Mutational analysis of a nanobody designed against a Niabella M15 family metallopeptidase

The starting design is a 125-residue nanobody (VHH) that rests all three CDR loops on a partly helical surface of an M15 family metallopeptidase from Niabella. All structures and binding effects described here are model predictions, and experiments might show otherwise.

Target sequence: MTDNEVLAIYGSPGNTNNFTQILAPFPLVIAWDKNVLVQKLTCHKKIAQPLLNVLKDLLSTYGKKRLRELHIDYYGGLYNLRKMRGSATRWSRHSWAIAIDLDPERNLLREDHTTARFARSEYKPMIDIFYRHGFVGYGPEQDYDWMHFEIGI

Starting nanobody sequence: QVQLVESGGGSVQAGGSLRLSCAASGKISIFSVLGWFRQAPGKEREGVAALKRFRRKTYYADSVKGRFTVSLDNAKNTVYLQMNSLKPEDTALYYCAAAGYVLGDVLDVEKYAYWGQGTQVTVSA

Here is the predicted structure of the unmutated complex.
């Protein structure tokens, strides 16, 4: 999706009237405070069901034990009102609460497929699950920011 | 189940134009990459053009850059290939293809799981 398409479908960035909470089917680890779990996630109303479906399919495909071992349950953030890094004019997709970061510690912003964890073959089912529910990953699309998944429909 | 059906093939003289269409029977939105491939007699199938839904990025084989344009009409669930300045070497069976996503080369035939049956393009000298 282009930035103009996002504005047309999801409205203004930072408009919390467009947000809702979903209950994830498993607890996620806060990636910046690993002793803290979160299960209620705030997202744009229009991605609530697709995102919940992603999380359900992740659980059914991997199970809780394997999700933890792979760090797929490491929550890196969802809503964050801010500009894209290196841009004065473009909003981060997190500003609409339509993007989720997973496991930022092992998928640093500038890592490419040779070093990012999510580029490894054991994560292909996770990437397939996101795409099946209408998301895209910056990793598969740009080969950087492998932590980032956003709505693409 | 998604089916892909190509149309718009035919015969033209060198320098002519054709527009190929690829209609999908199901939701084409589940595919992040849509591509056009071709196979000339005695040759392997090769990538011609592809479109990623992500930012509407387009990709072209060097042999067709500047002459061919890939586009998508979401409302009609159809991907197009506009072929201009056609050459005899563009003669081939043209296939539409789709993938959920592609890591690496988007013109790699092995990355695509969904294929149409093909439409013939013949360019005479």

Numbering is sequential along each chain and follows no antibody scheme. In CDR2, binder Phe54 lies against target Val136, Tyr138, Glu141 and Gln142. In CDR3, Tyr101 meets target Ile127, Asp128, Tyr131 and Pro140 and hydrogen bonds to Asp128, while Leu103 covers target Pro140 and Trp146. Ser32 of CDR1 touches target Tyr131. Binder Lys52 and Arg56 form salt bridges with target Glu141 and Glu5, respectively, and binder Arg55 lies near target Arg90 and Arg93. Each variant carries mutations in the binder and is compared with the reference, the best design so far, from which it is made.

The variant p.Tyr101Phe/p.Leu103Tyr is predicted to impair binding. It removes the hydroxyl that bonds to target Asp128 and puts a larger, more polar side chain where leucine meets target Pro140 and Trp146. The complex cannot be modelled with confidence, so the new contacts are unknown, and either CDR3 mutation could be responsible.

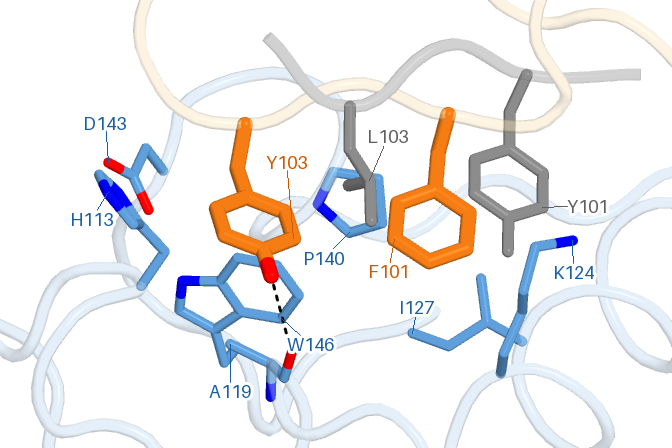
The p.Tyr101Phe/p.Leu103Tyr sites near target Ile127, Pro140 and Trp146, with old side chains in gray, new ones in orange and target residues in blue. The close-ups each come from a single predicted structure, whose polar contacts are dashed; the discussion ignores those that don't recur across predictions.

In CDR2, p.Arg53Gly/p.Phe54Leu is disfavored by the calculation. Binder Arg53 only grazes target Met1, whereas Phe54 is well seated on the patch around target Tyr138. No reliable placement emerges for the variant. Loss of the ring and greater loop flexibility from glycine are both plausible causes.

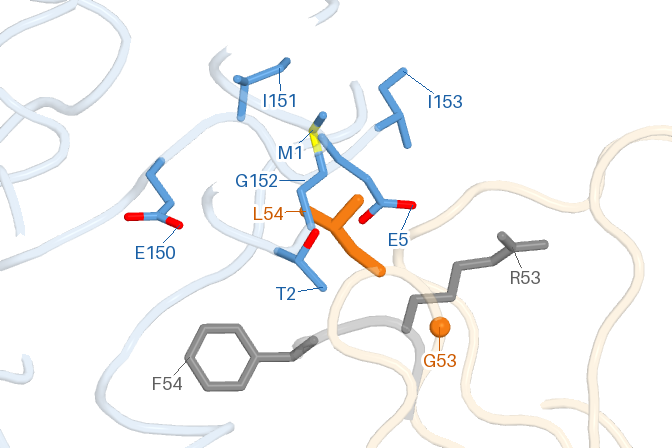
The p.Arg53Gly/p.Phe54Leu variant overlaid on the reference pose, with target Met1, Glu5, Glu150 and Ile153.

With p.Gly100Ser/p.Tyr101Ser, the nanobody is expected to be a weaker binder. Binder Gly100 has only marginal contact with target Tyr131, but Tyr101 reaches from target Ile127 to Pro140, a distance serine is probably too short to cover. The variant's binding mode is uncertain, and the two effects cannot be separated.

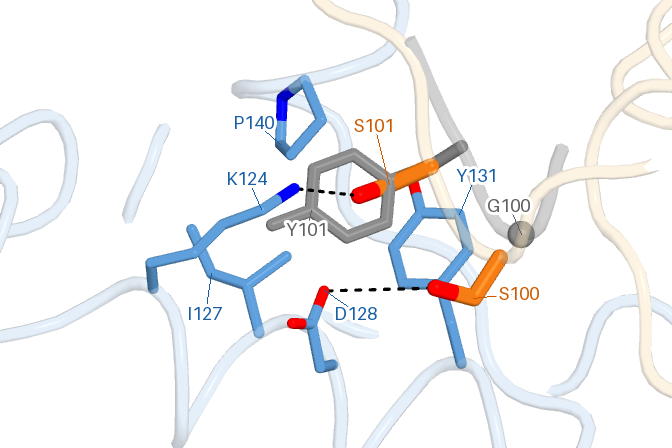
The p.Gly100Ser/p.Tyr101Ser sites beside target Ile127, Asp128, Tyr131 and Pro140.

The single mutation p.Tyr101Arg is predicted to be deleterious. Arginine could in principle pair with target Asp128, yet no dependable complex is obtained. This suggests that a flexible, charged chain is a poor substitute for a ring among target Ile127, Tyr131 and Pro140.

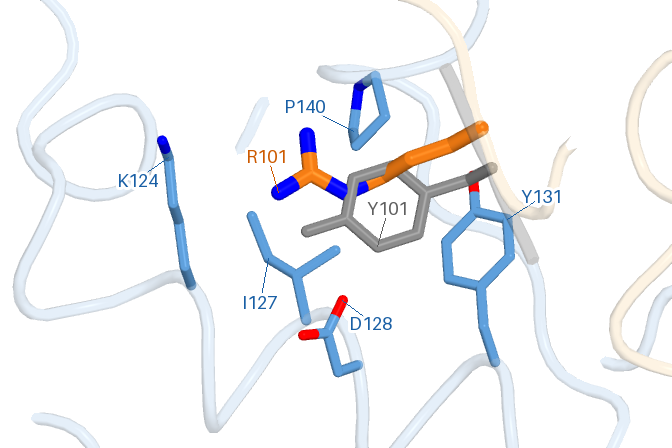
The p.Tyr101Arg mutation with target Lys124, Ile127, Asp128, Tyr131 and Pro140.

The pair p.Ser29Leu/p.Arg55Asn is predicted to improve binding and becomes the reference. In CDR1, Leu29 packs against target Ile153, which serine hardly reaches. In CDR2, Asn55 has no stable target partner, but it removes a positive charge from beside target Arg90 and Arg93. Added nonpolar contact, reduced repulsion or both may account for the gain. Elsewhere, binder Ser32 acquires a hydrogen bond to target Glu141, while the salt bridges of binder Lys52 and Arg56 are lost.

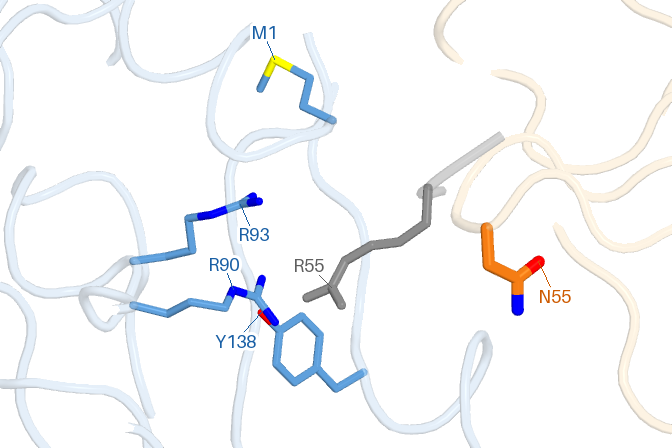
The p.Arg55Asn mutation with target Arg90, Arg93 and Tyr138.

On this background, p.Phe54Ser is strongly disfavored by the calculation. A small hydroxyl side chain replaces the ring that covers target Val136, Tyr138, Glu141 and Gln142, and the nanobody can no longer be placed reliably. Binder Phe54 therefore appears to be an anchor.

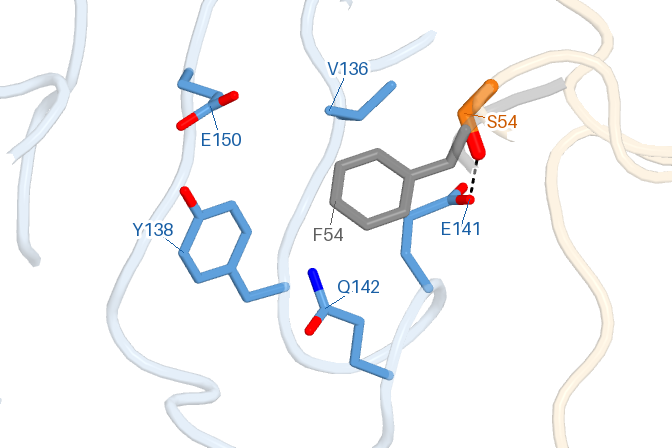
The p.Phe54Ser site among target Val136, Tyr138, Glu141 and Gln142.

Introducing p.Ser32Asp is predicted to impair binding severely. The reference serine hydrogen bonds to target Glu141, so aspartate would bring one carboxylate close to another. Repulsion is a likely explanation, although the variant's structure is too uncertain to confirm it.

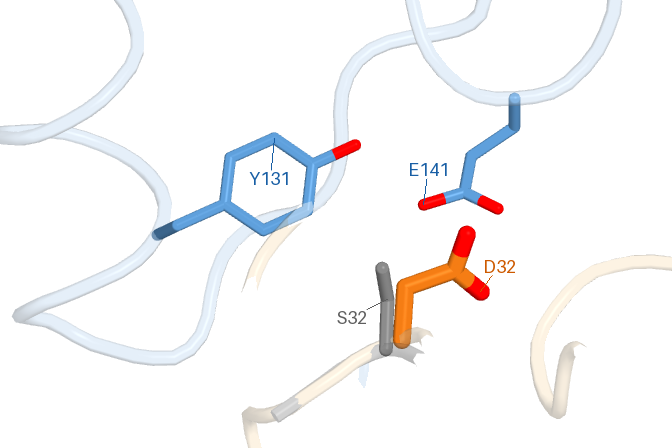
The p.Ser32Asp variant overlaid on the reference pose, with target Tyr131 and Glu141.

At the same position, p.Ser32Gly is expected to give a weaker binder. Glycine offers no side chain to target Glu141 and may also loosen CDR1. Without a well-defined complex, these possibilities cannot be distinguished.

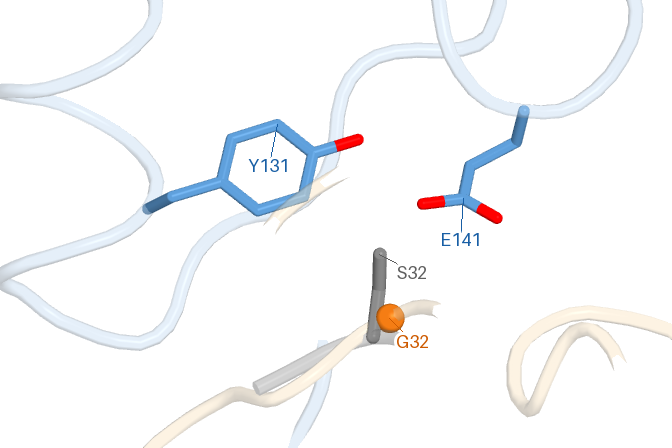
The p.Ser32Gly site beside target Tyr131 and Glu141.

The combination p.Ser32His/p.Tyr101Phe is predicted to be deleterious. It removes the hydroxyls that bond to target Glu141 and Asp128 and adds a bulky ring to CDR1. The resulting contacts are unresolved. As before, phenylalanine at binder position 101 comes with another mutation, so its own effect is unknown.

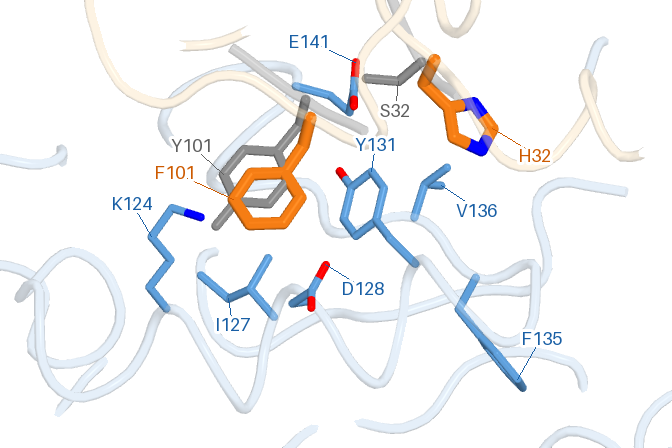
The p.Ser32His/p.Tyr101Phe sites with target Asp128, Tyr131 and Glu141.

In CDR3, p.Leu103Ile is strongly favored by the calculation and is carried forward. Isoleucine contacts the same target residues as leucine, Pro140 and Trp146, and binder Lys52 now rests against target Glu141. Branching closer to the backbone may fit this nonpolar surface better or steady the loop, but the contacts alone do not explain so large a gain.

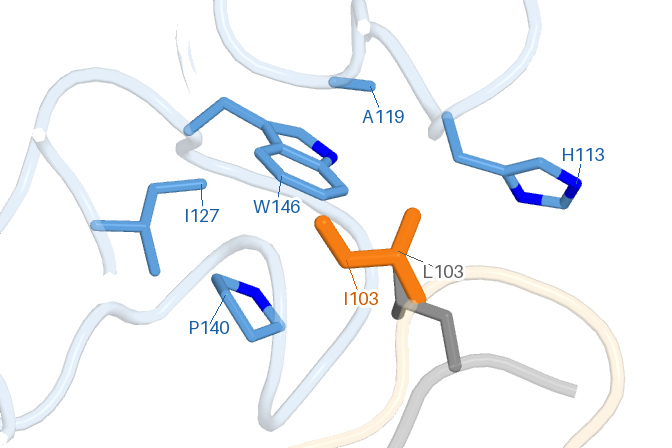
The p.Leu103Ile mutation with target His113, Pro140 and Trp146.

The variant p.Ser32Ile/p.Ile103Leu is expected to be a much weaker binder. It replaces the hydrogen bond donor facing target Glu141 with a nonpolar group and restores leucine at the position facing target Pro140 and Trp146. No trustworthy pose results. The reversion alone could explain much of the loss, leaving the role of Ile32 unclear.

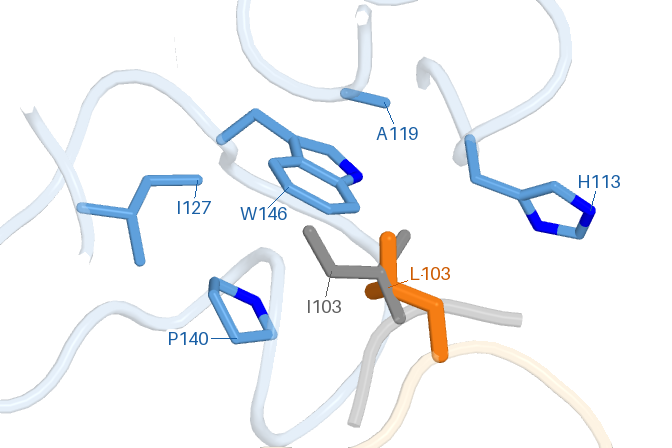
The p.Ile103Leu mutation with target His113, Pro140 and Trp146.

The CDR2 mutation p.Tyr59Lys is predicted to impair binding. Neither side chain makes persistent contact with the target, but binder Lys52 loses its packing against target Glu141. The effect seems indirect, perhaps because tyrosine helps support the loop.

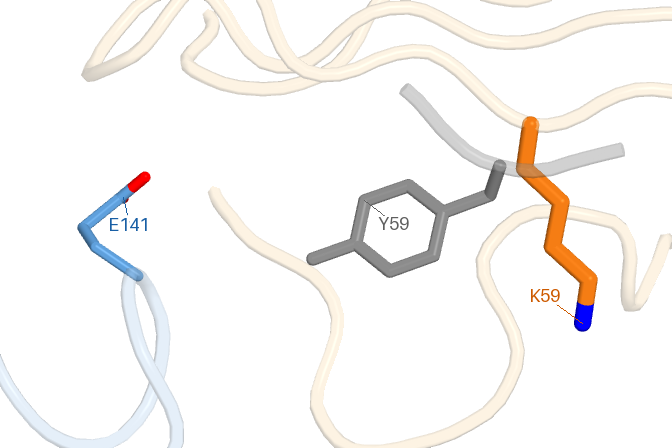
The p.Tyr59Lys site shown with target Glu141.

For p.Ser32Asn, the predicted effect is neutral, and the reference keeps serine. Asparagine gives up the hydrogen bond and only brushes target Tyr131 and Glu141, while binder Leu29 renews its contact with target Ile153. The bond thus appears dispensable in this setting, where a fairly small, uncharged polar residue takes serine's place.

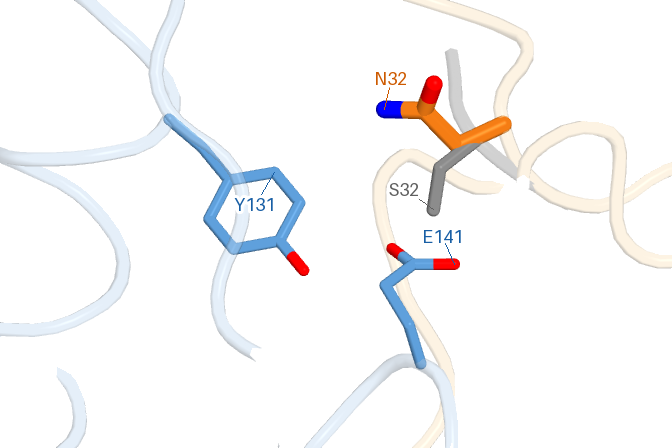
The p.Ser32Asn site beside target Tyr131 and Glu141.

Made alone, p.Phe54Leu is predicted to be highly deleterious. Leucine keeps contact with target Val136 and Glu141 but loses Tyr138 and Gln142. Hydrophobicity seems insufficient here, and the broad, flat ring is probably needed to span the patch.

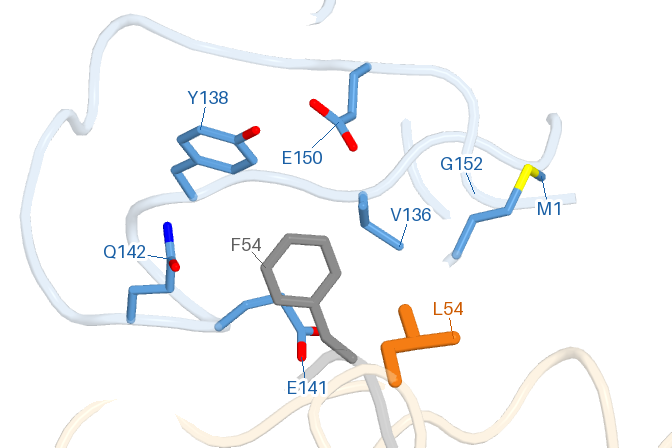
The p.Phe54Leu site among target Val136, Tyr138, Glu141 and Gln142.

The aromatic exchange p.Tyr101Trp is disfavored by the calculation. Tryptophan retains a hydrogen bond to target Asp128 and contact with Ile127, Tyr131 and Pro140, but packs against Lys124 in place of Asp128. Binder Ile103 also gains contact with target His113. These changes give no clear reason for the decline, though the larger ring may fit less comfortably.

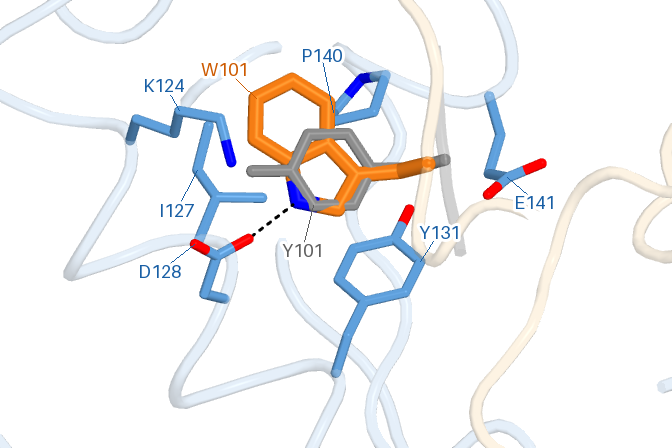
The p.Tyr101Trp mutation with target Lys124, Ile127, Asp128, Tyr131 and Pro140.

At the adjacent CDR3 position, p.Gly100Leu is predicted to improve binding greatly and joins the reference. Where glycine scarcely reaches target Tyr131, leucine lies against both Tyr131 and Arg132. It probably buries helical surface that was left uncovered, since a tyrosine ring and the aliphatic stem of arginine both suit a nonpolar partner. Binder Ser32 also gains contact with target Tyr131, while binder Lys52 stops packing against target Glu141.

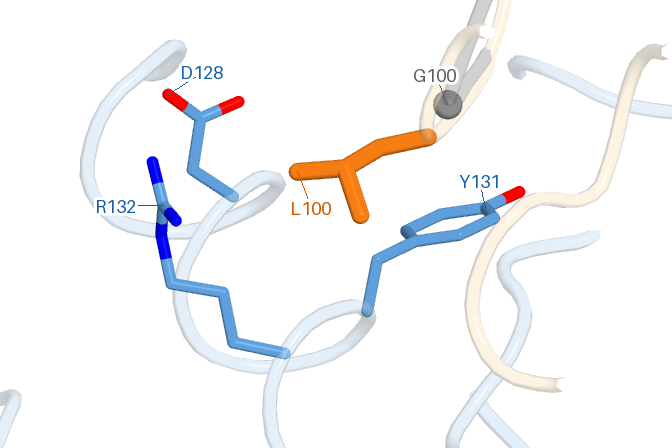
The p.Gly100Leu site beside target Asp128, Tyr131 and Arg132.

Repeated with Leu100 present, p.Phe54Leu is expected to yield a far weaker binder. Contact again narrows to target Val136 and Glu141, without Tyr138 and Gln142. The added CDR3 packing apparently does not relieve the need for the CDR2 ring.

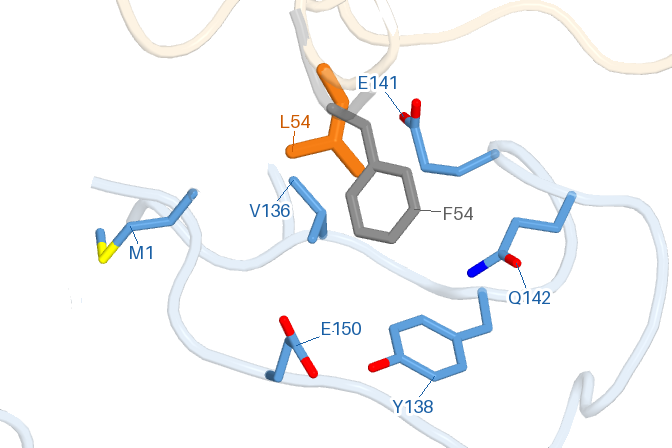
The p.Phe54Leu mutation with target Val136, Tyr138, Glu141 and Gln142.

The double mutation p.Ser32Ala/p.Phe54Asn is strongly disfavored by the calculation. Binder Ala32 still meets target Tyr131 but cannot hydrogen bond to Glu141, and binder Asn54 retains only target Val136. The single mutations at position 54 point to the missing ring as the main cause, although alanine may contribute.

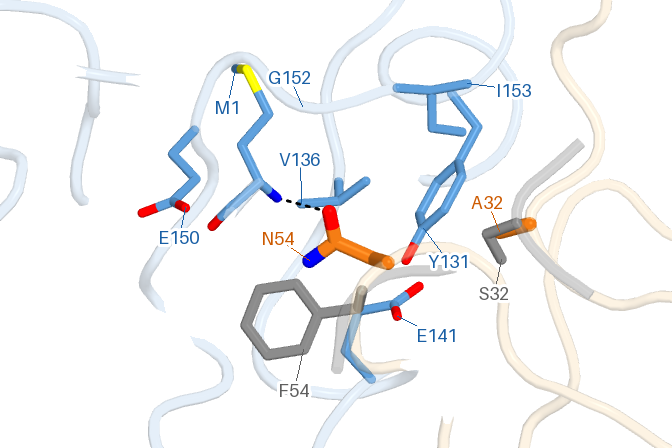
The p.Ser32Ala/p.Phe54Asn sites with target Tyr131, Val136 and Glu141.

The best design overall carries p.Ser29Leu/p.Arg55Asn/p.Gly100Leu/p.Leu103Ile. It is expected to be a much stronger binder than the starting design, and its interface is modelled with confidence.

Final nanobody sequence: QVQLVESGGGSVQAGGSLRLSCAASGKILIFSVLGWFRQAPGKEREGVAALKRFNRKTYYADSVKGRFTVSLDNAKNTVYLQMNSLKPEDTALYYCAAALYVIGDVLDVEKYAYWGQGTQVTVSA

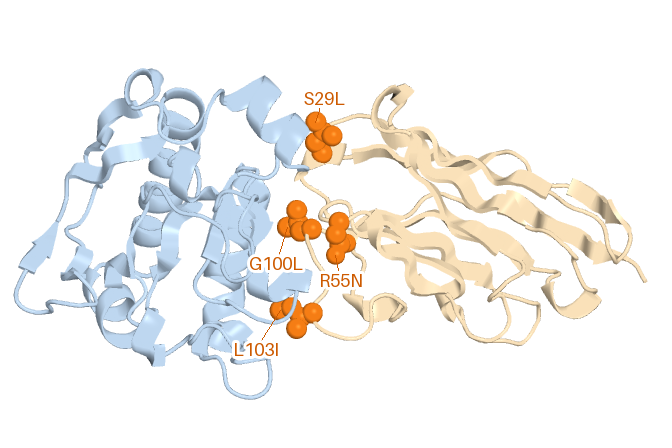
The whole final complex, with the target in pale blue, the binder in pale orange and side chains that differ from the start as orange spheres.

Against this target, the predictions favor two aromatic anchors supported by aliphatic packing. Binder position 54 calls for phenylalanine across target Val136, Tyr138, Glu141 and Gln142. Position 101 is best served by tyrosine, which covers target Ile127, Tyr131 and Pro140 while bonding to Asp128. The largest computed gains come from binder Leu100 on target Tyr131 and Arg132, and binder Ile103 on target Pro140 and Trp146.

Around this core, the predictions favor a small, uncharged polar residue at binder position 32, either serine or asparagine. Binder Leu29 and Asn55 are favored as a pair, although neither is a steady contact in the final model. There, binder Ile30 rests on target Arg132, and binder Lys52 hydrogen bonds to the backbone of target Pro140 and Glu141. The calculations argue against smaller, nonaromatic residues at binder position 54, arginine or tryptophan at 101, aspartate or glycine at 32, and lysine at 59, and possibly against positive charge facing target Arg90 and Arg93.